Student: This site features a phenylalanine on one of the target's strands, with a glutamate on a helix offering a polar partner. The target is a DUF4864 domain-containing protein from Hyphomicrobiales: MITPQLRRFCLSALLFVAVASPGFAAEGTINQQIDQLLGDHTKYQAVTTKLQQAVVAHDAASVAELVAYPIRVKVNGKEIMLKSARAFVKYYDAIMTPKTTKAIVDQEYDRLFVNYQGIMFGSGQVWISGICHDNACKNFEAKITSIQDDAE

The starting design is a 72-residue minibinder: SEAEQVAALRELMRDYAREHPDLVRRAVRDPRSPLAERKIQEDLAERWAALGGSVLVSRYIDLGFMAEVADQ

Computed backbone of the complex, before any changes:
Amino acid sequence: MITPQLRRFCLSALLFVAVASPGFAAEGTINQQIDQLLGDHTKYQAVTTKLQQAVVAHDAASVAELVAYPIRVKVNGKEIMLKSARAFVKYYDAIMTPKTTKAIVDQEYDRLFVNYQGIMFGSGQVWISGICHDNACKNFEAKITSIQDDAE
Amino acid sequence: SEAEQVAALRELMRDYAREHPDLVRRAVRDPRSPLAERKIQEDLAERWAALGGSVLVSRYIDLGFMAEVADQ
Repeated sequence: MITPQLRRFCLSALLFVAVASPGFAAEGTINQQIDQLLGDHTKYQAVTTKLQQAVVAHDAASVAELVAYPIRVKVNGKEIMLKSARAFVKYYDAIMTPKTTKAIVDQEYDRLFVNYQGIMFGSGQVWISGICHDNACKNFEAKITSIQDDAE
Repeated sequence: SEAEQVAALRELMRDYAREHPDLVRRAVRDPRSPLAERKIQEDLAERWAALGGSVLVSRYIDLGFMAEVADQ
């Protein structure tokens, strides 16, 4: 009689092996996740590329064009509301702290976190979200909606 | 079917919330700090894939439901 212990042990080992399978395709690609949750990934990918290029170049005007206004940001520890790209450029160096610029520049596209709010850089330093132009959201823009250097 | 998968994924979310109630509470309480939510979603995605699930966890995750379970 083959013992029940061998049967239980084999079943447990099989379950652990199956659970150990890599999950890097579990949610599909970032583009599939964006398409499913947010919409046309090409808009999000284009803004990501433009943002990283502009930050590397220290091109404050180009970054400011990617932002949805109004935006609430911290300048030297104080929250202010910026209503325009011109105001954003004025405060650029105080908004775009070393921690925030590192989070942007070091972010690999394929490792972005995606949820219903948008796509996230680093540990939450920057969010890009969809801004609908009509009630049906037939057209939307992908824009920066949050910049915060105190995200964990 | 998709409905059967969503029901099974919901049971997985219930089990996870019982196992990790403090992490679930953190994810709901601190929406500006998404690291807890990211950890939960990644852990669920790994477990769901191991069960042969194909619907996206990120599409069906319900932190509100999980927080209710965590508080039981």

How do they meet?

Tutor: Every structure and outcome here is a computed prediction, with no assay behind it. The binder's third helix lays Glu37, Arg38 and Gln41 against that phenylalanine, the target's Phe113. The binder loop from Leu56 to Arg59 runs past the glutamate, the target's Glu27.

Student: In the first round, would swapping the starting baseline for E46I+L56Q improve predicted binding?

Tutor: No, it's a setback, so the baseline stays. The binder's Leu56 rests against the target's Glu27 and Gln36, while binder Glu46 has no lasting contact. The variant has no reliable pose. Losing the nonpolar leucine may matter, but either replacement could be responsible.

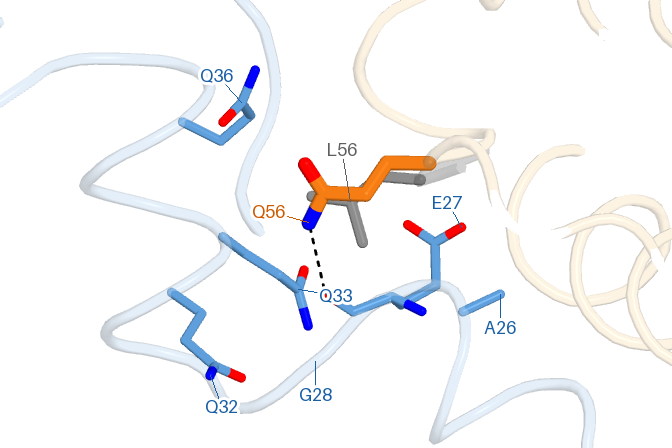
L56Q near the target's Glu27 and Gln36, with the old side chain gray, the new one orange and target residues blue. Here and below, any dashes link polar atoms that lie close in one sampled model; the discussion ignores those that don't recur across predictions.

Student: Does P34G reduce the binder's predicted affinity?

Tutor: No, it raises it greatly, giving a new baseline. In the third helix, the binder's Pro34 presses on the target's Met120 and Trp127, whereas glycine only grazes them and Phe113. The binder shifts, and its Pro31 and Arg32 gain backbone hydrogen bonds to the target's Gln117 and Trp127, respectively. Removing the rigid ring probably lets this stretch settle better.

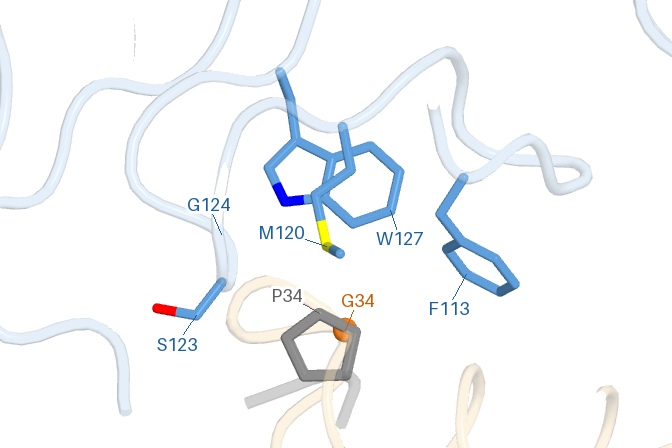
P34G beside the target's Phe113, Met120 and Trp127.

Student: Should I expect A45V+R59K to leave binding intact, or change it?

Tutor: Expect a change for the better, and we keep both. Binder Val45 leans on the target's Glu27 as alanine does. In the shifted pose, binder Arg59 only brushes the target's Gln36 and Leu37, while Lys59 recovers the starting backbone hydrogen bond to target Tyr116. That may explain the gain, though neither replacement is tested alone.

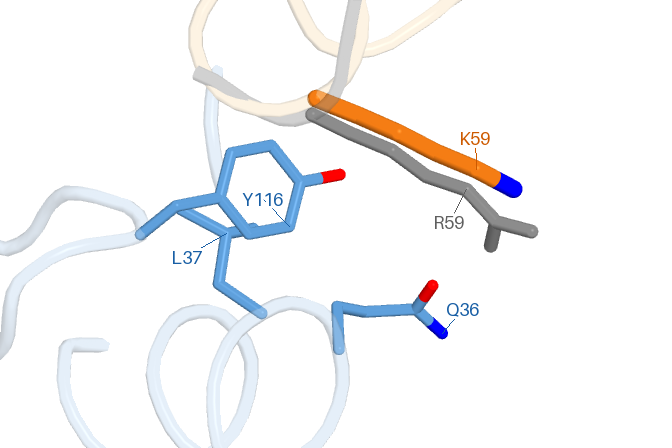
R59K with the target's Gln36, Leu37 and Tyr116.

Student: Would moving to D30N+V45S improve predicted binding?

Tutor: Yes, an improvement, and it becomes the baseline. Binder Ser45 keeps valine's contact with the target's Glu27 and adds a hydrogen bond, as suits a hydroxyl beside a carboxylate. Binder residue 30 has no steady contact in either form, though losing its charge might help near the target's acidic end. Binder Ser33 also gains a hydrogen bond to the backbone of target Ser123.

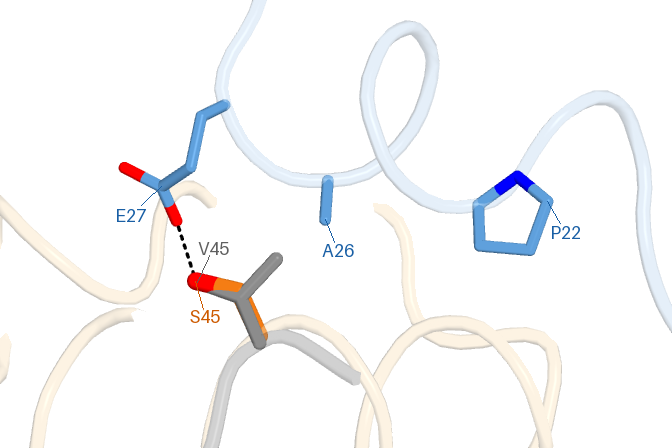
V45S beside the target's Ala26 and Glu27.

Student: Does L35F+S58V lower the predicted affinity?

Tutor: Yes, sharply, so we drop it. Binder Leu35 sits against the target's Ser123, which phenylalanine hardly reaches. Binder Ser58 bonds to target Glu27 through both backbone and side chain, and touches Leu37. Valine keeps the backbone bond and meets target Gln33 instead, but has no hydroxyl. Either loss could count, despite new contact between binder Val57 and target Glu27.

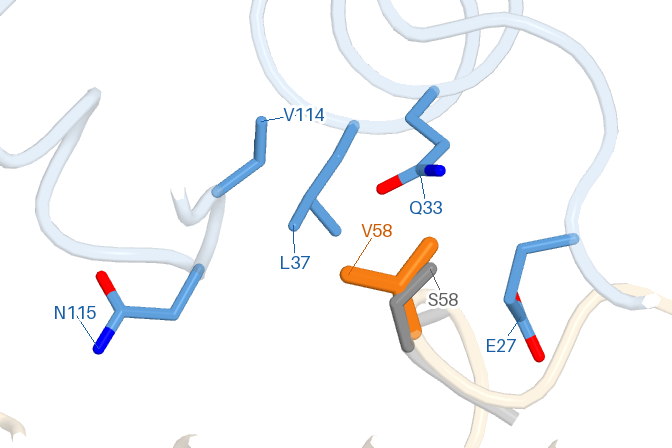
S58V among the target's Glu27, Gln33 and Leu37.

Student: Should I expect V69A to alter binding?

Tutor: No, predicted binding is about the same, and the baseline stands. The pose shifts, but neither side chain at this spot in the binder's fourth helix makes lasting contact with the target.

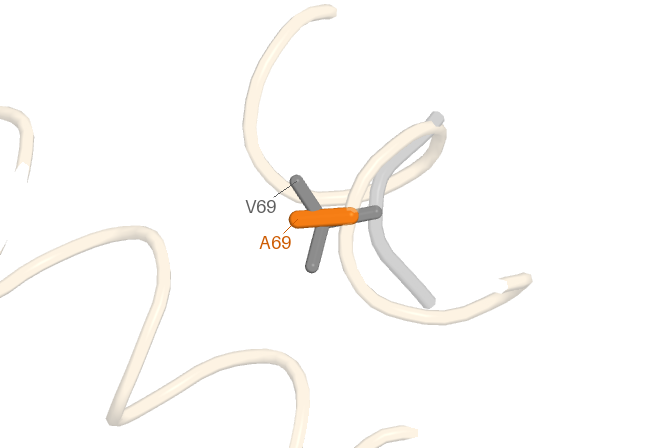
V69A, with the old binder laid onto the new pose and no target residue close enough to draw.

Student: Would L35H+E37F+S54A improve on the baseline?

Tutor: No, it's a large predicted setback, and we discard it. Binder Phe37 still lies on the target's Phe113 and Asn115 and reaches Tyr116, but cannot make glutamate's hydrogen bond to Asn115. Binder His35 only skims target Ser123 and Glu152, and Ala54 loses serine's faint touch on target Ala26. As the pose moves, binder Gln41 gains a bond to the backbone of target Val114, but binder Arg32, Ser33 and Lys59 lose hydrogen bonds. Added aromatic contact seems not to offset the losses.

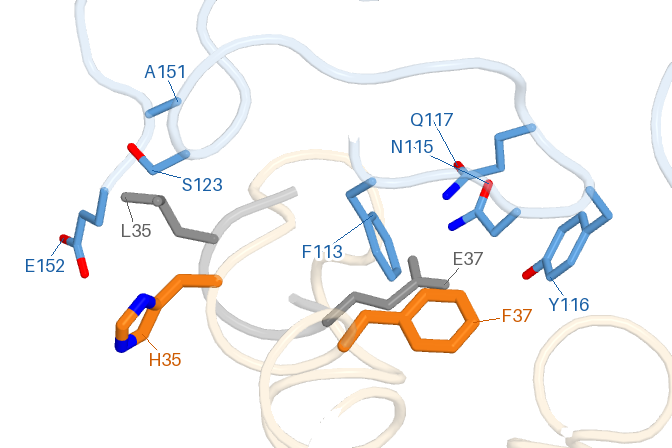
E37F and L35H with the target's Phe113, Asn115, Tyr116, Ser123 and Glu152.

Student: Does M13Q weaken predicted binding?

Tutor: No, it leaves it about as is, so we keep methionine. Neither residue engages the target from this position in the binder's first helix.

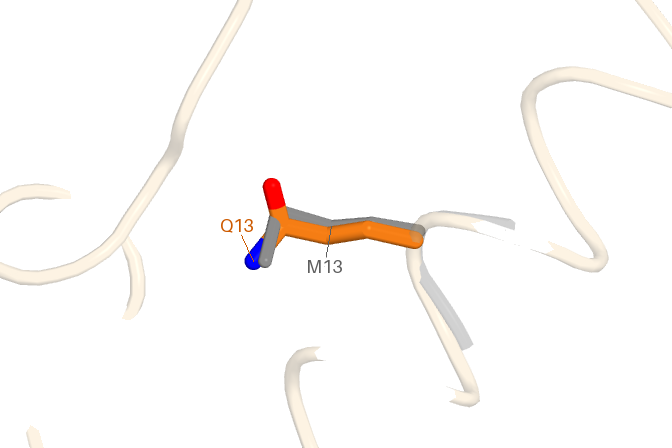
M13Q, with no target residue near enough to draw.

Student: Should I expect G34F+L56K to preserve binding, or change it?

Tutor: Expect a change, much for the worse, so the baseline holds. No dependable pose emerges. Phenylalanine may crowd the space between binder Gly34 and the target's Met120 and Trp127, while lysine puts a charge where binder Leu56 meets target Glu27 and Gln36. Their effects can't be separated.

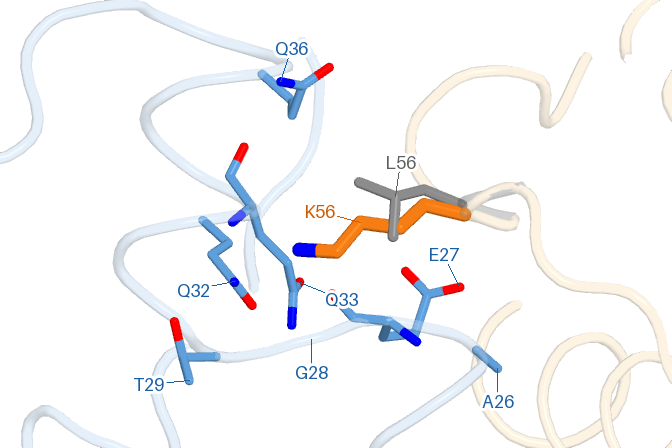
L56K near the target's Glu27 and Gln36, with the variant laid onto the earlier design's pose.

Student: Would switching to R38F+S45R+S58E help?

Tutor: No, it's a severe predicted setback with no trustworthy pose, and we reject it. The binder gives up Arg38, which bonds to the backbone of target Arg111, and both serines that bond to target Glu27. Binder Glu58 might also repel that glutamate.

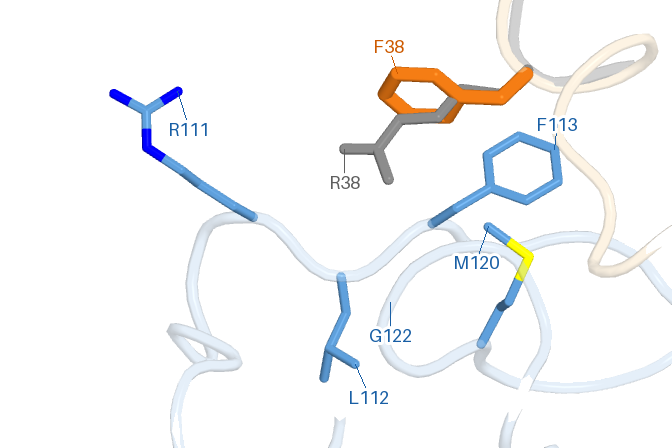
R38F near the target's Arg111 and Phe113, with the variant laid onto the earlier design's pose.

Student: Does G52R+S58L+K59G cut the predicted affinity?

Tutor: Yes, heavily, so none is kept. Binder Leu58 touches the target's Gln33 and Leu37 but loses serine's bonds to Glu27. Binder Gly59 loses lysine's bonds to target Gln36 and Tyr116, and binder residue 52 stays out of contact. The pose shifts, and binder Ser45 and Leu56 also leave target Glu27, suggesting that this whole patch loosens.

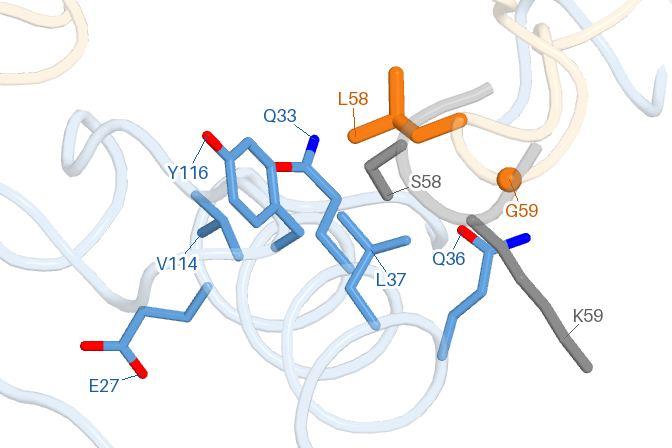
S58L and K59G with the target's Glu27, Gln36, Leu37 and Tyr116.

Student: Should I expect L35V+E37P+S58Q to leave binding intact?

Tutor: No, predicted binding gets far worse, and the baseline remains. The variant has no credible pose to inspect. Proline may distort the binder's third helix and removes the glutamate that bonds to target Asn115. The other replacements alter side chains that meet target Ser123 and Glu27.

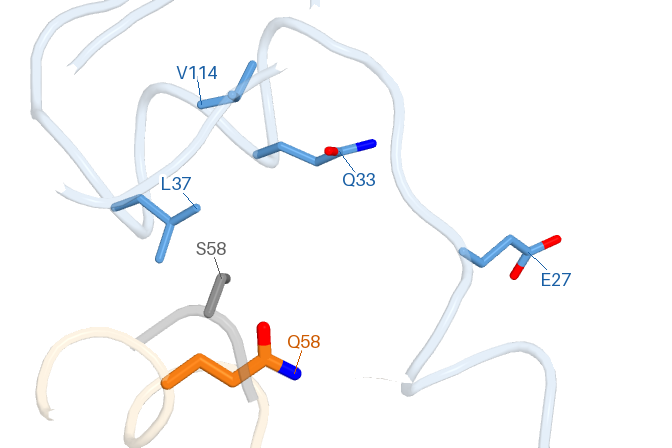
S58Q near the target's Glu27, Gln33 and Leu37.

Student: Would trading the baseline for E4A+K39E+L56I improve predicted binding?

Tutor: Yes, an improvement, and all three carry forward. Binder Ile56 stays nonpolar and meets the target's Glu27 and Gln36 as leucine does. Binder residues 4 and 39 have no steady target contact before or after. Binder Ser33 gains contact with target Glu152, but the contacts don't clearly explain the gain.

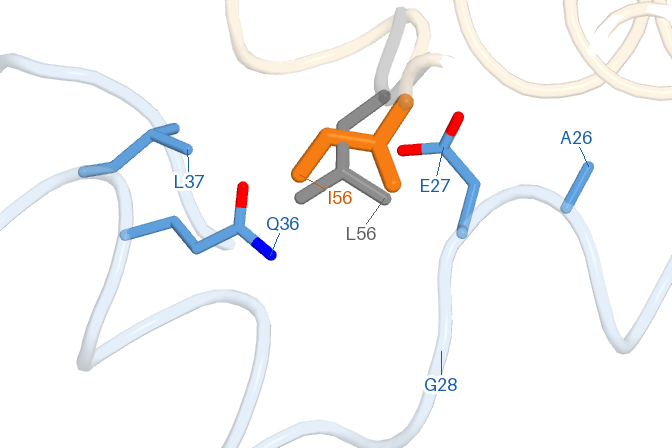
L56I against the target's Glu27 and Gln36.

Student: Does K59W reduce predicted affinity?

Tutor: Yes, by a lot, so lysine stays. Binder Trp59 keeps the backbone bond to the target's Tyr116 and settles against Gln36, but binder Ile56 loses its own contact with that glutamine. The bulky ring may displace its neighbor, or the positive charge may be missed.

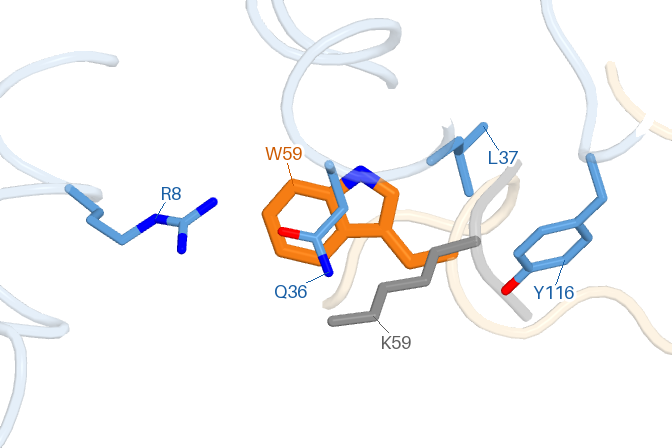
K59W beside the target's Gln36, Leu37 and Tyr116.

Student: Should I expect R38L to leave binding as it is, or change it?

Tutor: Expect a large change for the worse, with no convincing pose, so we retain arginine. Binder Arg38 lies along the target's Phe113 and hydrogen-bonds to the Arg111 backbone. Leucine could offer nonpolar contact, but its side chain cannot make that bond. This lone replacement suggests that arginine's reach and polar tip matter.

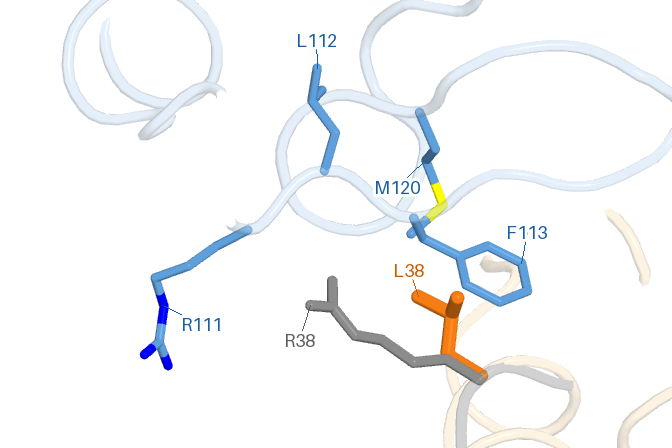
R38L near the target's Arg111 and Phe113, with the variant laid onto the earlier design's pose.

Student: Would adopting E37A+S45P+A49V be an advance?

Tutor: No, it's a major predicted setback, and we pass on it. The binder loses the side chains that bond to target Asn115 and Glu27, proline may kink its third helix, and valine adds bulk near target Ala26. Without a reliable pose, these explanations stay tentative.

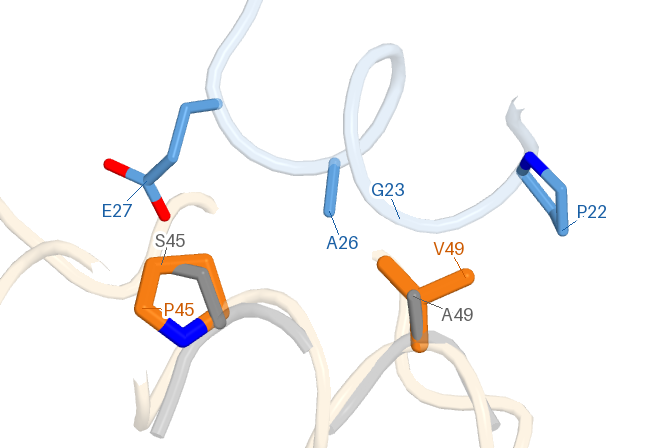
S45P and A49V near the target's Ala26 and Glu27, with the variant laid onto the earlier design's pose.

Student: Does E37H+S54Y+V57I lower predicted affinity?

Tutor: Yes, steeply, and the baseline is unchanged. Binder His37 reproduces glutamate's contacts with the target's Phe113 and Asn115, hydrogen bond included. Binder Ile57 keeps the backbone bond to target Glu27, and binder residue 54 remains uninvolved. Elsewhere, binder Asn30 and Ser33 lose their bonds to the backbones of target Ala151 and Ser123. The local contacts don't explain why.

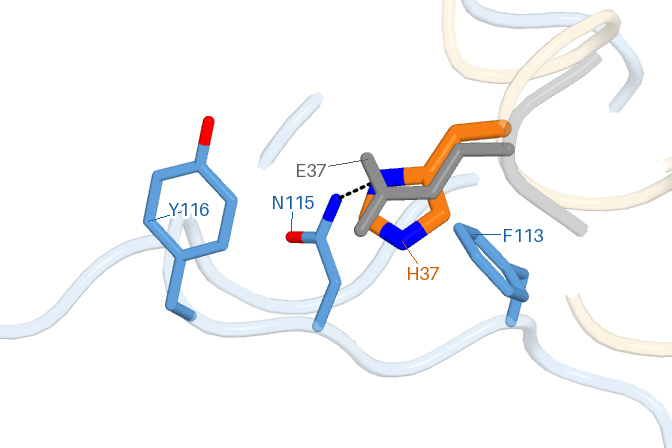
E37H with the target's Phe113, Asn115 and Tyr116.

Student: Which design comes out best overall?

Tutor: The one carrying E4A+D30N+P34G+K39E+A45S+L56I+R59K, predicted to bind far better than the start, with a confidently modelled interface: SEAAQVAALRELMRDYAREHPDLVRRAVRNPRSGLAEREIQEDLSERWAALGGSVIVSKYIDLGFMAEVADQ

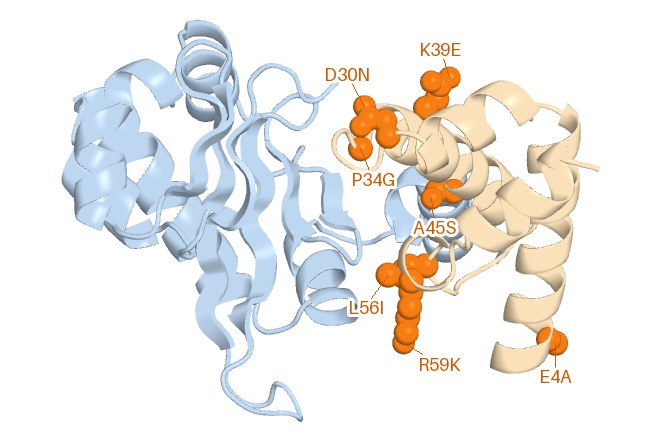
The final complex, with the target pale blue, the binder pale orange and side chains that differ from the start as orange spheres.

Student: So what does this target want from a binder?

Tutor: Around the target's Phe113, the predictions favor binder Glu37 bonding to target Asn115, Arg38 reaching the backbone of target Arg111, and Gln41 alongside. They favor glycine at binder position 34, which seems to let residues 30 to 33 hydrogen-bond to the target's strand and loops. There, binder Arg32 forms a salt bridge with target Asp150, and Leu35 rests on target Ser123 and Glu152.

Around the target's Glu27, they favor small hydroxyl side chains at binder positions 45 and 58, backbone bonds from 57 and 58, a branched nonpolar residue at 56, and lysine at 59.

The clearest things to avoid are proline at 34, leucine at 38 and tryptophan at 59, each compared through a single replacement. Giving up Leu35, Glu37 or Ser58, or putting proline into the third helix, also fares poorly in the predictions, though always alongside other replacements.